The target is the histidine phosphotransferase ChpT from Rhodovulum. Its site is a largely helical surface, with nonpolar side chains flanked by charged residues and loops.

Target sequence: MNDVTALVGSRICHDLVNPLGAIGNGMELLSMCHSALANSQETALIAESLSSATARLRMMRLAFGTATGGADIARDEIEGGLAGLYLAGRVSVRTAMPVSVSRPIAKALILAVMCAETALPRGGRLDVTVGQGQVRIAGDGPRIAMPSELWDPLTRTAVPEIALRPAEVQFALLPVAVTEAGCGLKLSRHDDGFAVEFYTLRAGSFHPPRPDI

Starting 74-residue minibinder: SDYMKVLRSLSPEMQEVFGILLFLIQPMNPKQFERLIAWLYKKAEKSPPEAREQMLAIIEELKKIFAELEAERQ

The binder's second helix initially lies across target I12, L16, L57 and M60, with binder E16 forming a salt bridge to target R61. Binder Y3, in the first helix, meets the target loop around P166. All structures here are modeled, and every binding verdict is a prediction drawn from them, not a measurement. Swaps always refer to the binder.

## Mutant 1

G19->L is predicted to strengthen binding greatly. Glycine, in the second helix, only grazes target F64, whereas leucine nestles against F64, V169 and L173. It probably fills a vacant hydrophobic pocket, and it also suits a helix better than glycine. Some contacts elsewhere are lost, but this mutant becomes the running best.

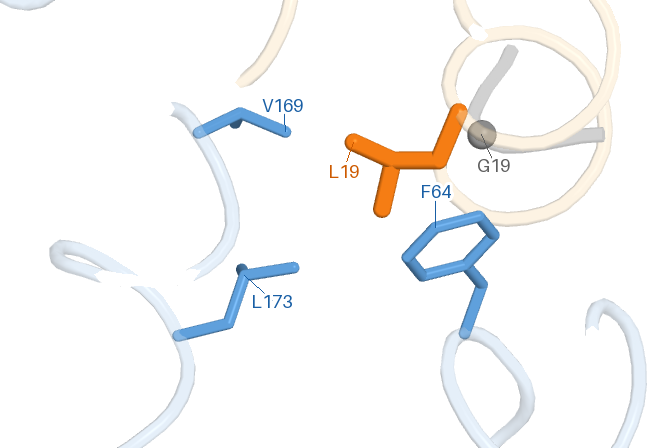
G19->L beside target F64, V169 and L173, with the old residue gray, the new one orange and the target's residues blue. Only one of the repeated predictions is pictured each time, with dashes for its possible hydrogen bonds; the text follows the consensus of the predictions, so the two can differ.

## Mutant 2

The calculation strongly disfavors E16->N. Glutamate, in the second helix, rests against target C13, F64 and G65 and pairs with R61. The shorter, neutral asparagine loses that salt bridge and merely brushes target F64, G65 and T66. Charge and reach both seem to matter, and E16 stays.

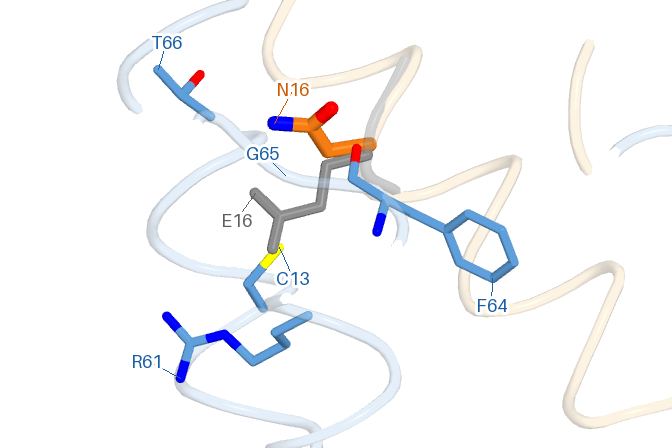
E16->N with target C13, R61, F64, G65 and T66.

## Mutant 3

L21->N/F23->Y/E53->K is favored by the calculation and becomes the running best. In the second helix, position 21 skims target L16 either way, while tyrosine at 23 keeps phenylalanine's contact with target M60 but gives up F64 and M114. Position 53, in the fourth helix, has no lasting contact. Binder M4, M14 and I20 regain contacts as others fade, leaving no clear explanation for the gain.

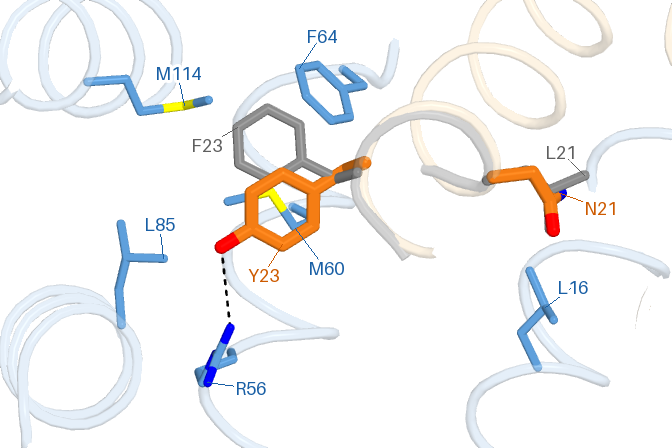
F23->Y and L21->N near target L16, R56, M60, F64 and M114.

## Mutant 4

Predicted binding weakens sharply with L24->F/S47->M/L69->I. Leucine 24, in the second helix, has no steady partner in the running best; phenylalanine reaches target I12, M60 and F64, but with the binder docked differently. Loop residue 47 trades a faint touch on target V8 for contact with V4, and 69 remains off the interface. The new contacts apparently fail to compensate for the changed pose, and the swaps are dropped.

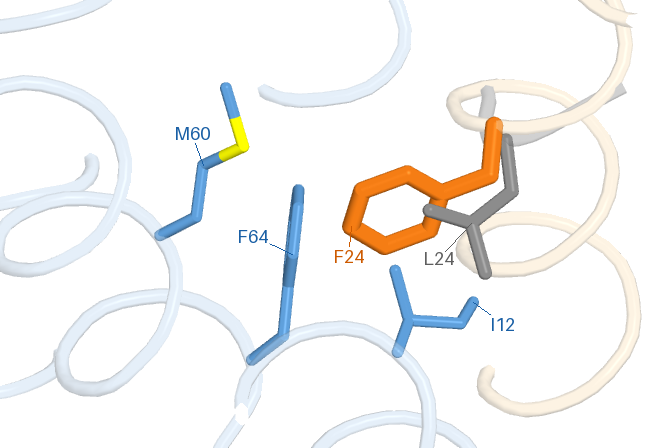
L24->F with target I12, M60 and F64, the old binder overlaid on the new pose.

## Mutant 5

V17->N/L19->F/Q26->Y is heavily disfavored by the calculation, which finds no reliable placement for the binder. All three sit in the second helix: V17 had covered target G9 and I12, L19 filled the F64 pocket, and Q26 hydrogen-bonded to the backbone of target P166 and A167. Burying a polar group, crowding the pocket or losing those bonds could each be responsible. None is kept.

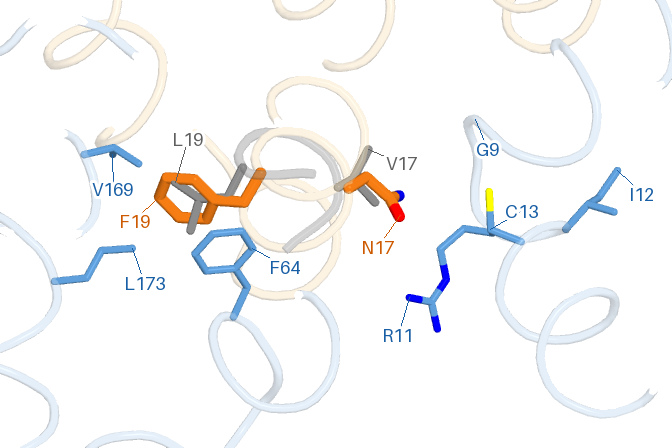
L19->F and V17->N near target G9, I12, F64, V169 and L173.

## Mutant 6

On its own, L24->F is predicted to weaken binding greatly. Again an unengaged leucine becomes a ring against target I12, M60 and F64, and again the pose changes. This swap is therefore enough to produce a loss like mutant 4's, perhaps because this version of the binder cannot accommodate the ring without shifting. The running best stands.

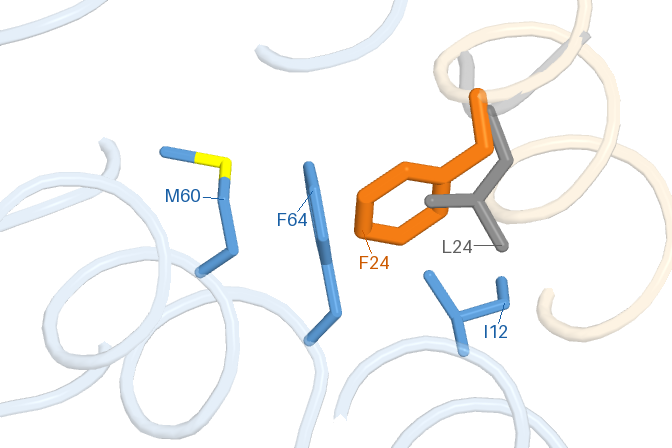
L24->F against target I12, M60 and F64, with the old binder superposed on the new pose.

## Mutant 7

The calculation strongly disfavors M4->K/E13->L/L19->P, and the docking becomes uncertain. Binder M4 had met target A172, E13 lay against target A6 and G9, and L19 occupied its pocket. Proline is a natural suspect, since it removes leucine's bulk and disrupts helical hydrogen bonding, but its effect is not isolated. The mutant is set aside.

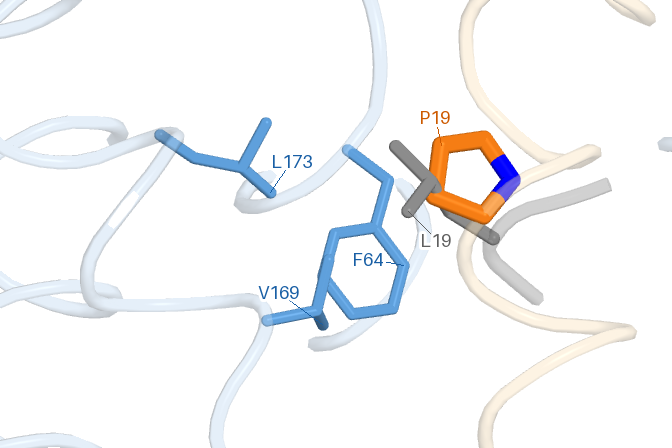
L19->P with target F64, V169 and L173, the mutant overlaid on the earlier pose.

## Mutant 8

S47->M leaves predicted binding essentially unchanged. The loop serine only brushes target V8, while methionine reaches target I12. Meanwhile binder M14 loses target T5 and V8, and binder I20 loses target C13, so the gain and losses may cancel. Serine stays.

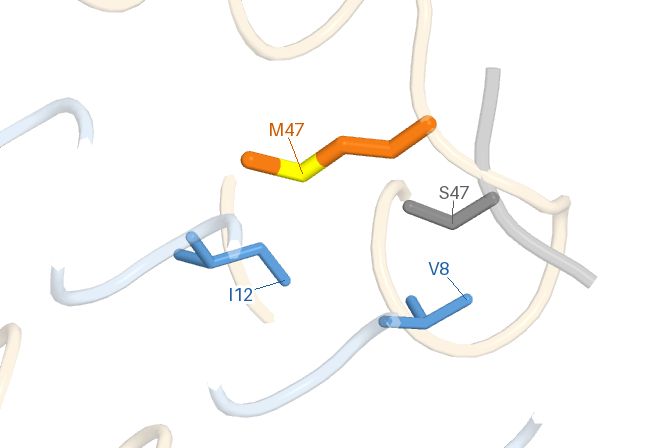
S47->M beside target V8 and I12.

## Mutant 9

P27->G/A38->K/I65->L/L69->I is predicted to strengthen binding, and all four swaps carry forward. Positions 27, 38 and 69, in the second, third and fourth helices, have no persistent target contact before or after. At 65, leucine touches target P166 more lightly than isoleucine did. The contacts do not explain the improvement; a change in the binder's own packing is one possibility.

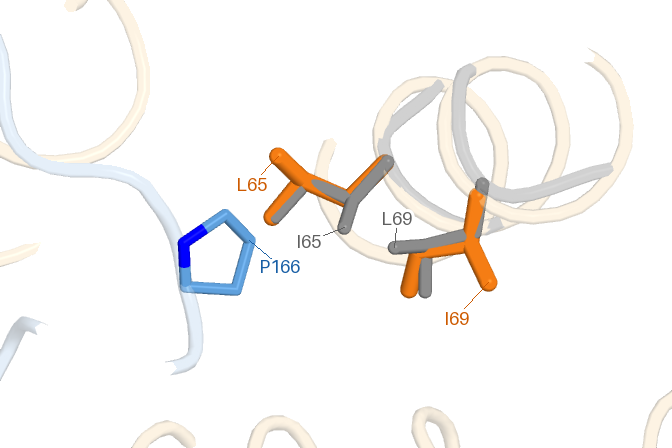
I65->L and L69->I, shown with target P166.

## Mutant 10

The calculation favors L24->F/A51->V/A57->K, making it the running best. Leucine 24 by now rests against target L57, and phenylalanine keeps that contact and adds R56, unlike the ring in mutants 4 and 6. In the fourth helix, the larger valine at 51 adds target T5 to alanine's contact with V8, while 57 makes no steady contact. Binder I20 gains target L57, and binder M14 and V17 lose some contacts.

The intervening or accompanying swaps may let the ring fit, though it cannot be credited with the gain. A swap that fails in one background can be part of an improvement in another.

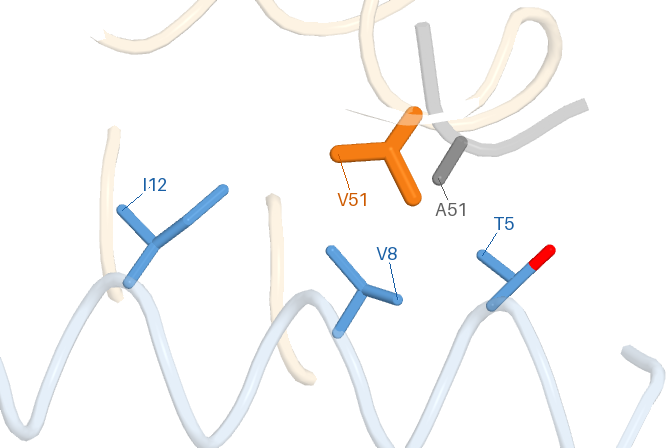
A51->V near target T5, V8 and I12.

## Mutant 11

Y3->E/S11->K/Q26->W/Q54->H is predicted to weaken binding severely, with no dependable pose. Binder S11 and Q54 had no stable partners, but Y3 hydrogen-bonded to the backbone of target L164 and R165 and lay against P166 and V169. Q26 bonded to the same loop. Replacing both residues that grip this backbone is the likeliest cause, and the mutant is dropped.

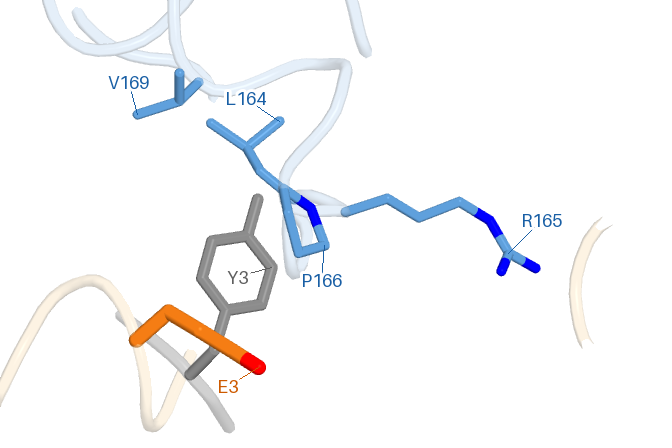
Y3->E beside target L164, R165, P166 and V169.

## Mutant 12

Y23->E/K31->Q/S47->M/R73->K is strongly disfavored by the calculation and is not kept. Tyrosine 23 by now hydrogen-bonds to target R56 as well as touching M60; glutamate contacts both and forms a salt bridge with R56. Methionine 47 reaches target I12, as in mutant 8, while 31 and 73 stay off the interface. Binder Q26 loses its bond to target P166. The salt bridge may be poor compensation for an aromatic ring beside methionine, though the swaps are not separated.

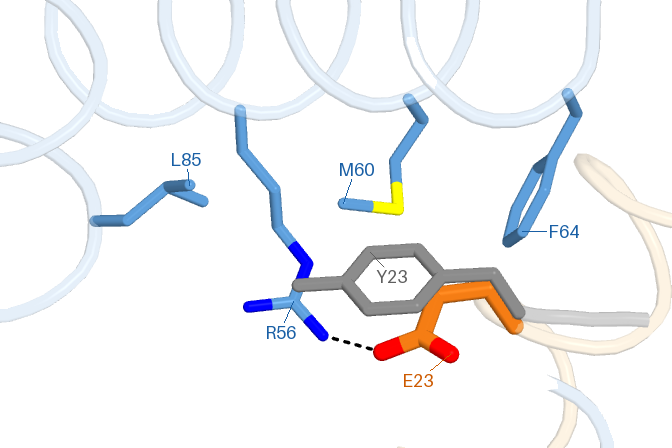
Y23->E among target R56, M60, F64 and L85.

## Mutant 13

A large predicted loss of binding follows Y3->G/E13->I/E16->D/Q54->R, and the binder has no well-defined position. Glycine removes the side chain that held the target's P166 loop, isoleucine replaces a glutamate lying along target A6, G9 and S10, and aspartate may be too short to reach target R61. Binder Q54 had no steady contact. The cause cannot be narrowed further, and the running best holds.

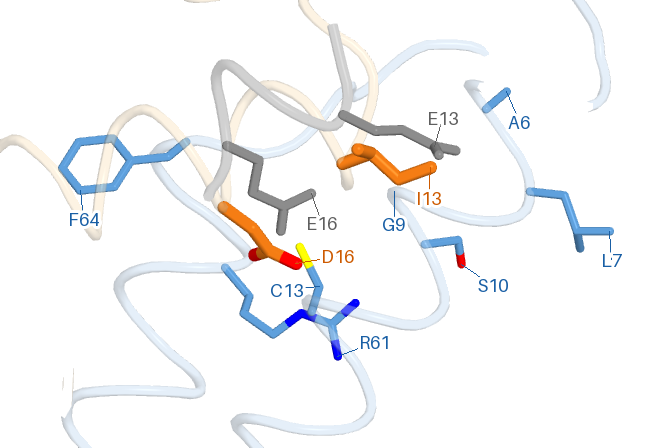
E13->I and E16->D near target A6, G9, S10, C13 and R61, the mutant overlaid on the earlier pose.

## Mutant 14

E16->D/N21->D/L22->F/F24->R is also heavily disfavored, yielding no trustworthy complex. Along the second helix, it shortens the acid paired with target R61, puts a charge near target L16 and enlarges the residue against target P166. It also replaces the ring beside target R56 and L57 with arginine, which R56 might repel. Any of these could contribute, and none carries forward.

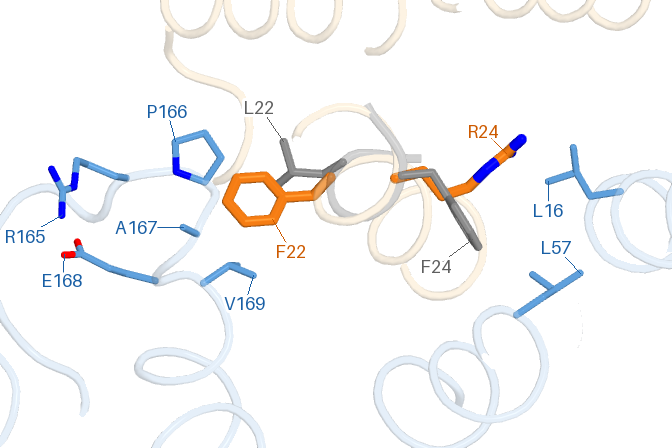
F24->R and L22->F near target L57, R165, P166 and A167, the mutant overlaid on the earlier pose.

## Mutant 15

With M14->Y/E16->Y/L19->I/W39->V, predicted binding weakens greatly and the pose is unresolved. Binder M14 only skimmed target G9 and I12, but E16 supplied the R61 salt bridge, which tyrosine cannot form. Isoleucine branches differently from the pocket-filling L19, and valine is much smaller than W39, which covered target L16 and P19 from the third helix. These changes plausibly compound, and the mutant is discarded.

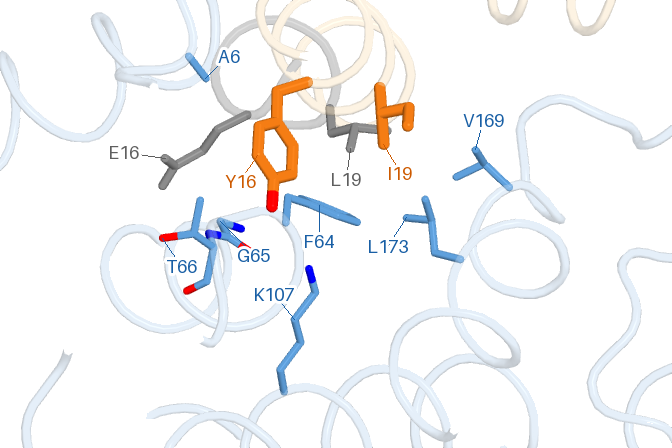
E16->Y and L19->I near target F64, G65, T66, V169 and L173.

## Mutant 16

The calculation strongly disfavors L19->I/I20->S/F24->V/S47->T and cannot place the binder reliably. Binder I20 had lain against target L57, M60 and R61, and F24 against target R56 and L57. Shrinking both while reshaping L19 probably hollows out the hydrophobic center of the interface. Binder S47 only grazed target I12. No swap is retained.

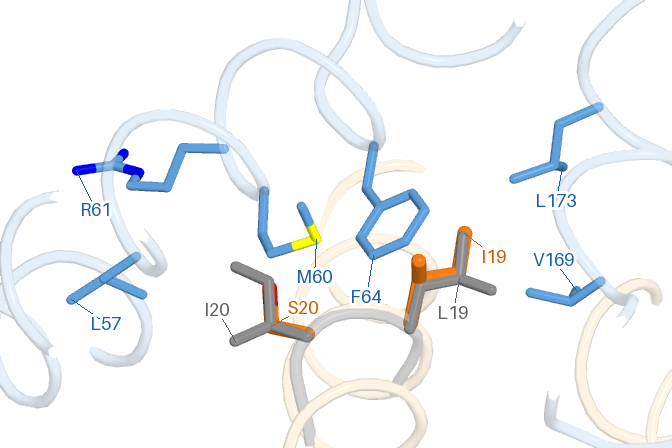
I20->S and L19->I with target L57, M60, R61, F64, V169 and L173, the mutant overlaid on the earlier pose.

## What the target wants

The best design overall is mutant 10, which also carries the swaps of mutants 1, 3 and 9. It is predicted to bind far more strongly than the starting design, through a confidently modeled interface.

Final sequence: SDYMKVLRSLSPEMQEVFLINLYFIQGMNPKQFERLIKWLYKKAEKSPPEVRKQMLKIIEELKKLFAEIEAERQ

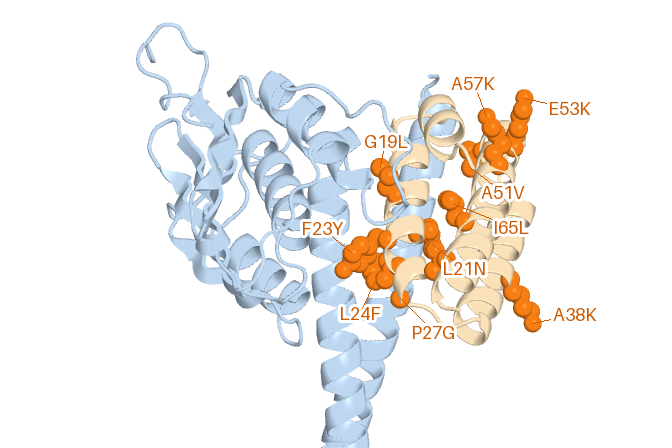
The final complex, with the target pale blue, the binder pale orange and side chains that differ from the start as orange spheres.

The predictions favor a second helix with leucine at 19, filling the target's F64, V169 and L173 pocket, and glutamate at 16, pairing with target R61. These positions have the clearest support, from single swaps.

Evidence for the rest comes from contacts and combined swaps. It favors nonpolar binder residues at 17 and 20, against target I12 and M60, and tyrosine at 23, offering both a ring and a hydrogen bond to target R56. Binder Y3 and Q26 hold the backbone of the target's P166 loop. Binder W39, V51 and M55 cover the target's first helix, where binder K43 pairs with target D15. Phenylalanine at 24 is conditional, fitting beside target R56 and L57 only in the later background.

The calculations argue against shortening or neutralizing binder E16, against combinations that shrink the hydrophobic center or replace the loop-binding residues, and against added bulk that displaces the binder, however many new contacts it offers.